Target, the DUF4160 domain-containing protein from Sulfobacillus thermosulfidooxidans (possibly one domain of it): MPKIAEWGRIRIYMYYPPKEHPPCHIHIKGIGCEVSVDFLGNILKGISICFSTSEWKNVMNWINNHQKELQENCTRAQNHRNLNSIPYP
Starting binder, a nanobody: DVQLVESGGGLVQAGGSLGLSCAASGTTISRARMGWYRQAPGKQREMVATSEAYGTTFYADSAKGRFTISRDNAKNTVYLQMNSLKPEDTAVYYCNYQEGLRPYGAESYWGQGTQVTVSS

Residues are numbered sequentially along each chain, so binder positions don't follow antibody numbering schemes. Every structure here is modelled, and each variant is judged in silico by how well a model rates its interface; nothing has been measured.

The starting nanobody is modelled against two target loops and nearby helical residues. In CDR1, R33 packs on P23 and L40 of the target and forms a salt bridge with D38. CDR2 makes most of the contacts: E52 packs on C24 and Q71, Y54 packs on Q67, K68 and Q71, T56 packs on C24 and hydrogen-bonds to Q71 and T75, and F58 packs on P22, P23 and C24. In CDR3, A106 packs on L40, and its backbone hydrogen-bonds to N42. The surface is mixed, with greasy patches in the loops and polar side chains along the helix. Each variant below is compared with the template, the best design so far.

## G55->P, T56->I, G100->H

Given G55->P and T56->I in CDR2 and G100->H in CDR3, the variant is expected to fall short of the template in binding the target. In the template, G55 has no steady target contact and G100 only grazes L40, while T56 packs on C24 and hydrogen-bonds to Q71 and T75. The model finds no reliable placement for the three new residues. T56 has the most contacts to lose, but the substitutions came together, so the blame can't be assigned. The template stays as it was.

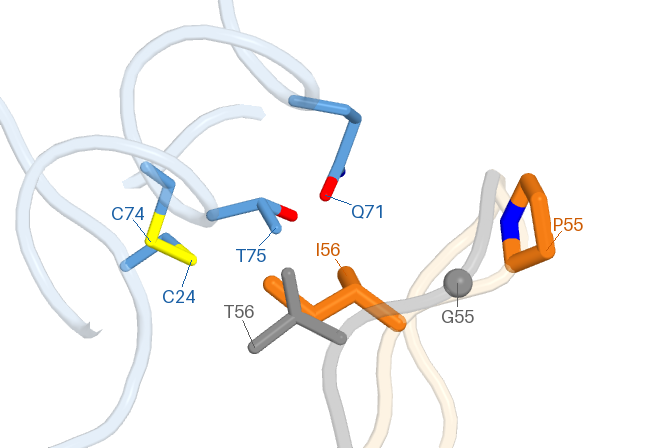
Close-up of T56->I and G55->P, with the old side chains gray, the new ones orange and target residues C24, Q71, C74 and T75 blue. In every panel, a dashed line is a polar contact in that particular model; some don't hold up in repeat predictions, and the text doesn't count them.

## A53->P, T56->P, R102->K

Should the binder carry A53->P and T56->P in CDR2 and R102->K in CDR3, its affinity for the target is predicted to rise. Position 53 touches Q71 only lightly before and after, and position 102 has no steady contact either way. The visible change is at 56, where proline gives up threonine's hydrogen bonds to Q71 and T75 and packs on C24 and C74. A nonpolar ring plausibly suits that patch, though the gain belongs to the three substitutions jointly. This variant becomes the template.

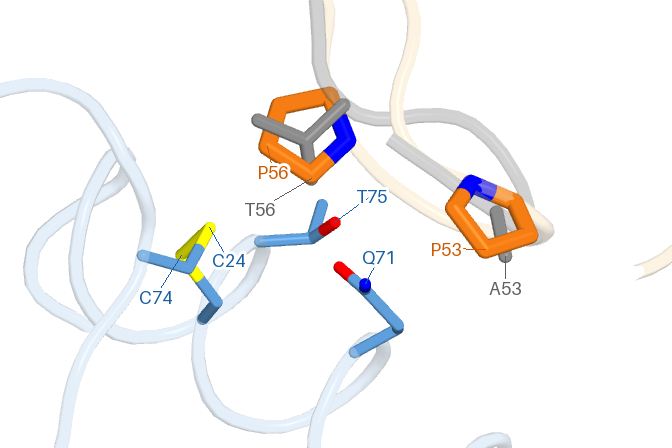
Close-up of T56->P and A53->P, with target residues C24, Q71, C74 and T75.

## E52->K

Carrying E52->K in CDR2, the binder is probably a much weaker binder than the template. E52 packs on Q71 of the target helix and hydrogen-bonds to it. With lysine, the model no longer settles on a trustworthy pose, so no replacement contacts can be read. The substitution turns a negative charge into a positive one, which may be unwelcome near a helix that also carries K68. E52 is kept.

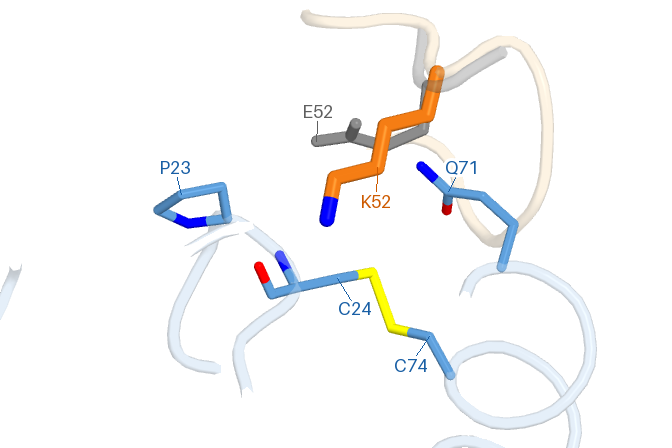
Close-up of E52->K laid onto the earlier design's pose, with target residues P23, C24, Q71 and C74.

## E52->Y

Given E52->Y, the variant is expected to surpass the template in binding the target. Y52 still packs on Q71, though it loses glutamate's hydrogen bond there. It also packs on C24, and its side chain hydrogen-bonds to the C24 backbone. Nearby, P53 now packs on Q71, the Y54 backbone hydrogen-bonds to Q71, and P56 reaches T75. In exchange, R33 loses its packing on P23 and its salt bridge with D38. A likely reason for the net gain is that tyrosine offers both a broad aromatic face and a polar hydroxyl. Y52 is carried forward.

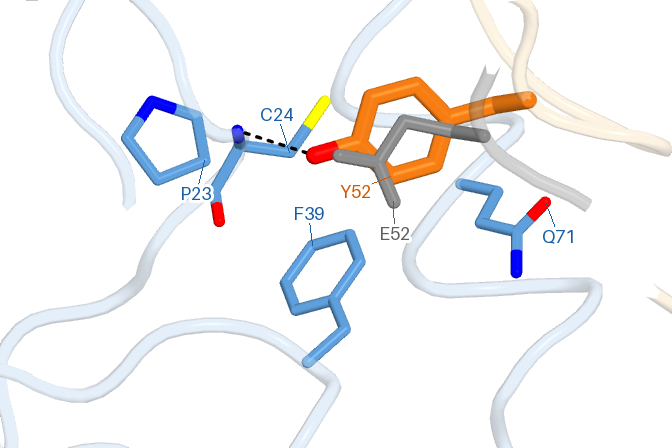
Close-up of E52->Y, with target residues P23, C24, F39 and Q71.

## F58->Y

Should the binder carry F58->Y in CDR2, its affinity for the target is predicted to fall sharply. F58 packs on P22, C24 and Q78 of the target. The model gives no dependable pose for Y58, so its contacts are unknown. The two side chains differ only by a hydroxyl, which suggests that added polarity is poorly tolerated in this largely greasy spot. F58 stays in the template.

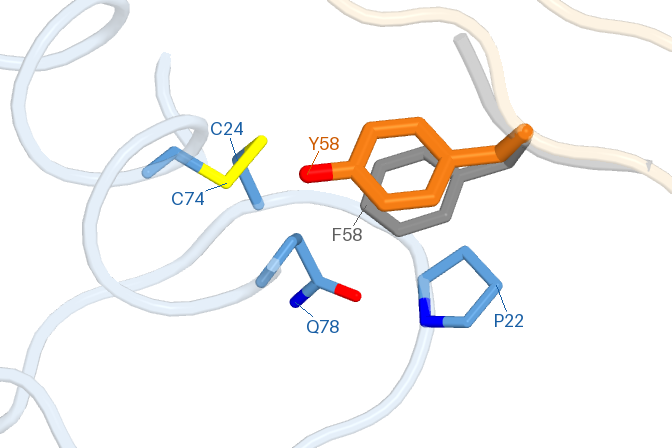
Close-up of F58->Y laid onto the earlier design's pose, with target residues P22, C24, C74 and Q78.

## P56->V

Carrying P56->V in CDR2, the binder is probably a much weaker binder than the template. P56 packs on C24, C74, T75 and Q78, touching both a target loop and the helix. V56 has no confidently modelled contacts. Valine is also nonpolar and of similar size, so greasiness alone doesn't seem to satisfy this position; proline's rigid ring may matter, but the contacts can't confirm it. P56 is retained.

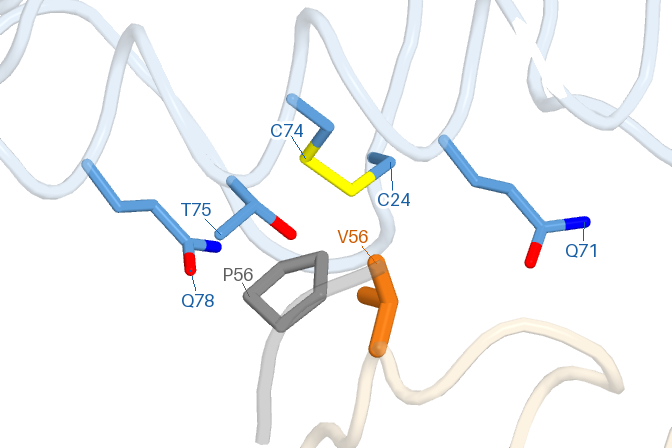
Close-up of P56->V, with target residues C24, Q71, C74, T75 and Q78.

## R33->Q

Given R33->Q in CDR1, the variant is expected to surpass the template in binding the target. By this stage R33 has already lost its salt bridge with D38 and only brushes P23 and L40. Q33 does no more, with a light touch on L40. The gain therefore isn't explained by new contacts. One plausible reading is that a charged side chain without a partner is a burden here, and neutral glutamine removes it. Q33 joins the template.

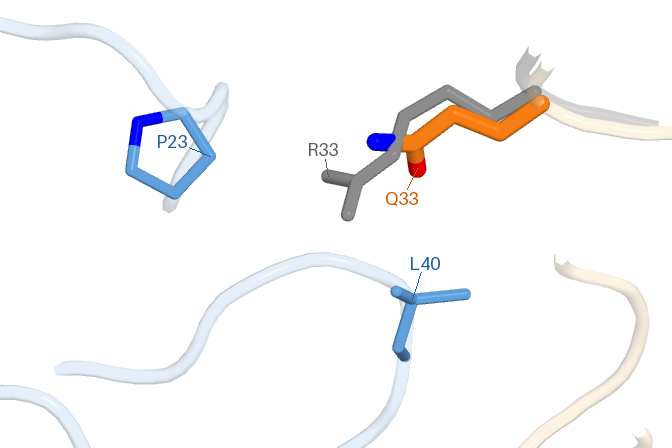
Close-up of R33->Q, with target residues P23 and L40.

## Y52->F, F58->L, Y104->H

Should the binder carry Y52->F and F58->L in CDR2 and Y104->H in CDR3, its affinity for the target is predicted to fall a long way. In the template, Y52 packs on C24 and Q71 and hydrogen-bonds to the C24 backbone, while F58 packs on P22, C24 and Q78. Y104 packs on M60, N61 and N64 and hydrogen-bonds to N61, including its backbone. None of the replacements is placed with confidence. Together they remove a hydroxyl at 52 and an aromatic ring at 58 and alter a well-connected tyrosine, but their separate costs can't be told apart. The template is unchanged.

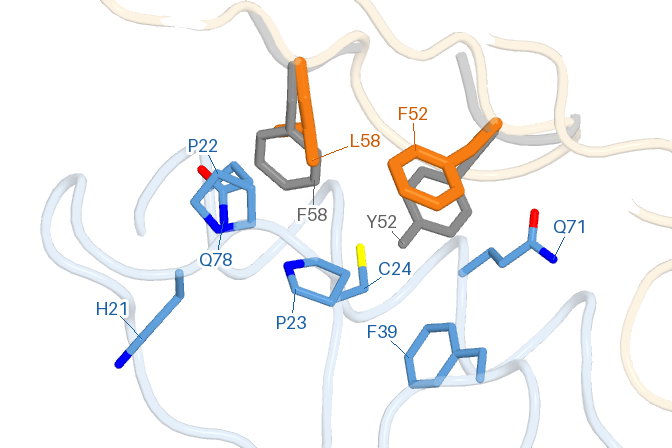
Close-up of F58->L and Y52->F laid onto the earlier design's pose, with target residues H21, P22, P23, C24, F39, Q71 and Q78.

## Y52->M, P56->L, Q98->V

Carrying Y52->M and P56->L in CDR2 and Q98->V in CDR3, the binder is probably a far weaker binder than the template. Y52 and P56 both pack on C24, with Y52 also reaching Q71 and P56 reaching C74, T75 and Q78. Q98 packs on L40 in the other loop. The model offers no firm pose for the new residues. All three are nonpolar, so the loss may partly reflect missing polar groups at 52 and 98, but the set doesn't show which substitution matters most. All three original residues stay.

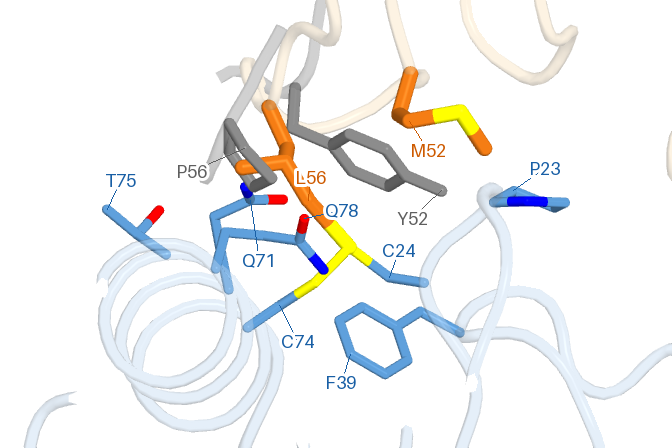
Close-up of P56->L and Y52->M, with target residues P23, C24, F39, Q71, C74, T75 and Q78.

## Q33->W

Given Q33->W in CDR1, the variant is expected to fall far short of the template in binding the target. This happens even though W33 makes more modelled contacts than Q33: it packs on F39, L40 and Q67, where glutamine barely meets L40. The contact list doesn't explain the drop. Tryptophan's bulk may disturb the surrounding fit, but that is only an inference. Q33 is kept.

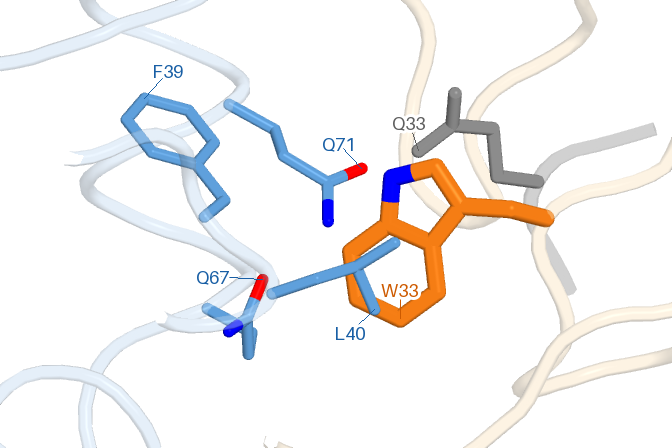
Close-up of Q33->W, with target residues F39, L40, Q67 and Q71.

## Y54->D, L101->P, K102->A

Should the binder carry Y54->D in CDR2 and L101->P and K102->A in CDR3, its affinity for the target is predicted to drop steeply. Y54 packs on K68 and Q71, and its backbone hydrogen-bonds to Q71. L101 packs against L40, G41, M60, I63 and N64. K102 pairs backbone to backbone with L40 and hydrogen-bonds to N42. No trustworthy pose emerges for the replacements. Each one is smaller than the residue it replaces, so lost packing is a reasonable suspect, but the shares are unknown. The template holds.

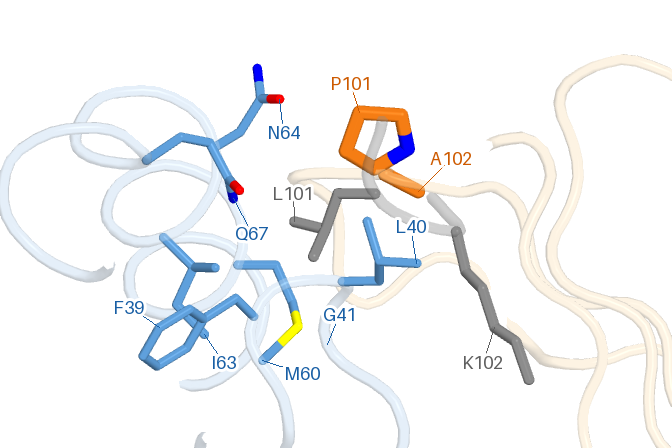
Close-up of L101->P and K102->A, with target residues F39, L40, G41, M60, I63, N64 and Q67.

## P53->H, G100->Y, Y104->R

Carrying P53->H in CDR2 and G100->Y and Y104->R in CDR3, the binder is probably a much weaker binder than the template. P53 packs on Q71, G100 lightly touches F39 and L40, and Y104 packs on M60, N61 and N64 and hydrogen-bonds to N61. The new side chains have no settled positions in the model. Arginine brings a positive charge and loses the aromatic ring at 104, which may be unfavourable; the other two substitutions could contribute as much. None is carried forward.

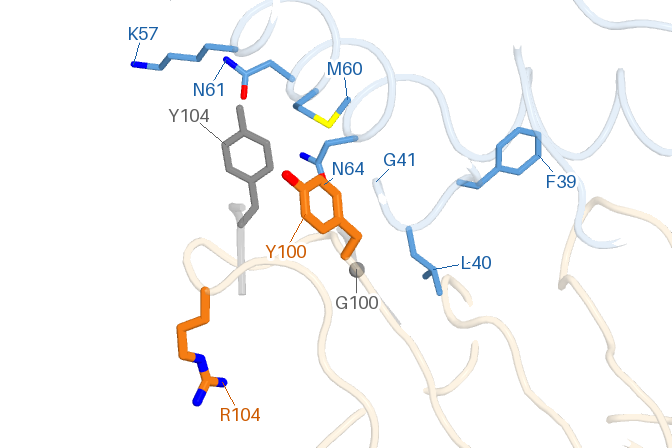
Close-up of G100->Y and Y104->R, with target residues F39, L40, G41, K57, M60, N61 and N64.

## F58->Y, with Q33 in place

Given F58->Y on the present template, which has Q33 rather than R33, the variant is expected to fall short of the template in binding the target. This time Y58 is clearly placed. It keeps all of phenylalanine's packing, on P22, C24 and Q78, and adds a hydrogen bond to Q78. The contacts alone would suggest a gain, so they don't explain the result. Burying an extra polar group may cost more than the new bond returns. F58 remains.

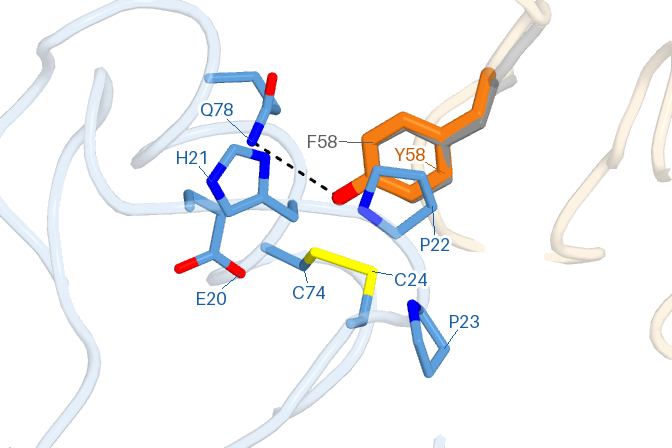
Close-up of F58->Y, with target residues E20, H21, P22, P23, C24, C74 and Q78.

## Y54->D

Should the binder carry Y54->D alone, its affinity for the target is predicted to fall greatly. Y54 packs on K68 and Q71, and its backbone hydrogen-bonds to Q71. D54 has no reliable pose. Aspartate's negative charge might seem a good match for K68, yet it evidently doesn't make up for the loss; the likely reason is that so small a side chain can't replace the broad aromatic surface. Y54 stays.

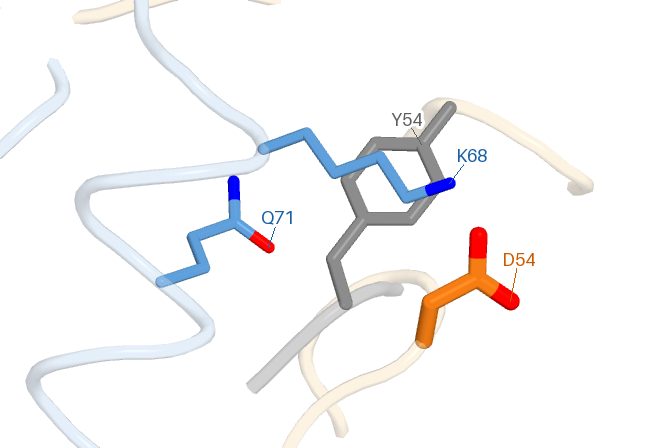
Close-up of Y54->D laid onto the earlier design's pose, with target residues K68 and Q71.

## P53->G

Carrying P53->G in CDR2, the binder is probably a much weaker binder than the template. P53 has one modelled contact, its packing on Q71. Glycine has no side chain to supply that packing, and the model doesn't place it with confidence. The drop seems large for a single contact, so glycine's added flexibility may also play a part. P53 is retained.

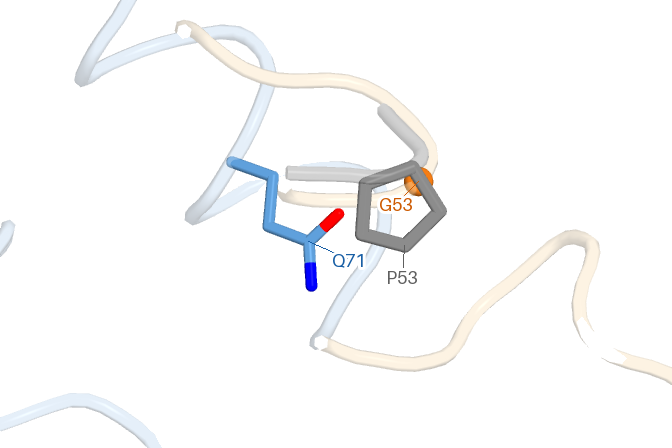
Close-up of P53->G, with target residue Q71.

## P53->N, F58->I, Y104->M

Given P53->N and F58->I in CDR2 and Y104->M in CDR3, the variant is expected to fall far short of the template in binding the target. P53 packs on Q71, F58 on P22, C24 and Q78, and Y104 on M60, N61 and N64, with hydrogen bonds to N61. The replacements have no dependable pose. Aromatic rings disappear at both 58 and 104, a plausible source of the loss, but the three effects can't be separated. The template keeps its residues.

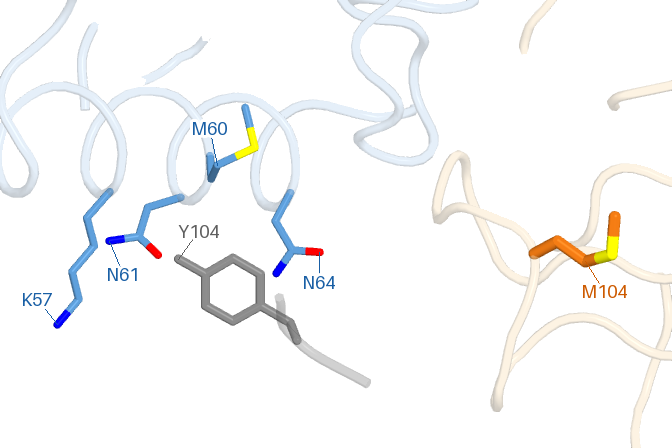
Close-up of Y104->M laid onto the earlier design's pose, with target residues K57, M60, N61 and N64.

## The best design and what the target wants

The best design is the template that carries Q33, Y52, P53, P56 and K102, and it is predicted to bind far better than the starting nanobody: DVQLVESGGGLVQAGGSLGLSCAASGTTISRAQMGWYRQAPGKQREMVATSYPYGPTFYADSAKGRFTISRDNAKNTVYLQMNSLKPEDTAVYYCNYQEGLKPYGAESYWGQGTQVTVSS

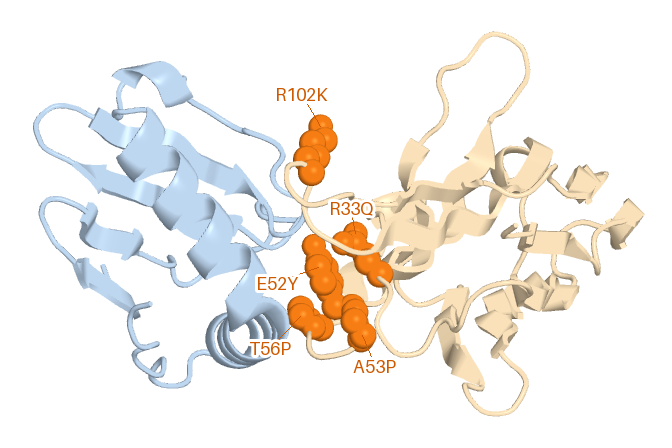
The whole final complex, with the target pale blue, the binder pale orange and the side chains that differ from the start shown as orange spheres.

The predictions favor a CDR2 that packs against both the target's P22–C24 loop and the helical residues from K68 to Q78. Position 52 favors tyrosine, which packs on C24 and Q71 and hydrogen-bonds to the C24 backbone; lysine, tried there in place of glutamate, is strongly disfavored. Position 54 favors tyrosine's large aromatic side chain against K68 and Q71, and aspartate there is predicted to be costly by itself. Proline is favored at 53 and 56: glycine at 53 and valine at 56 each bring a large predicted loss alone, although both prolines arrived together with another substitution. Position 58 wants phenylalanine, since tyrosine is predicted to do worse in both settings, even when it gains a hydrogen bond.

CDR3 covers the F39–N42 loop and the helical residues from M60 to N64. L101 supplies greasy packing, Y104 combines an aromatic ring with hydrogen bonds to N61, K102 hydrogen-bonds to L40 and N42, and Q98 and P103 add packing on L40 and M60. These roles are read from the modelled contacts; P103 was never varied, and the others changed only in groups, so their individual weight remains uncertain.

At position 33, a modest neutral side chain is favored once Y52 is present. Arginine without its salt bridge is predicted to do worse, and tryptophan much worse despite touching more of the target. The broader lesson is to avoid unpartnered charge, unneeded bulk and extra polarity in greasy spots, and not to assume that more contacts mean a better predicted binder.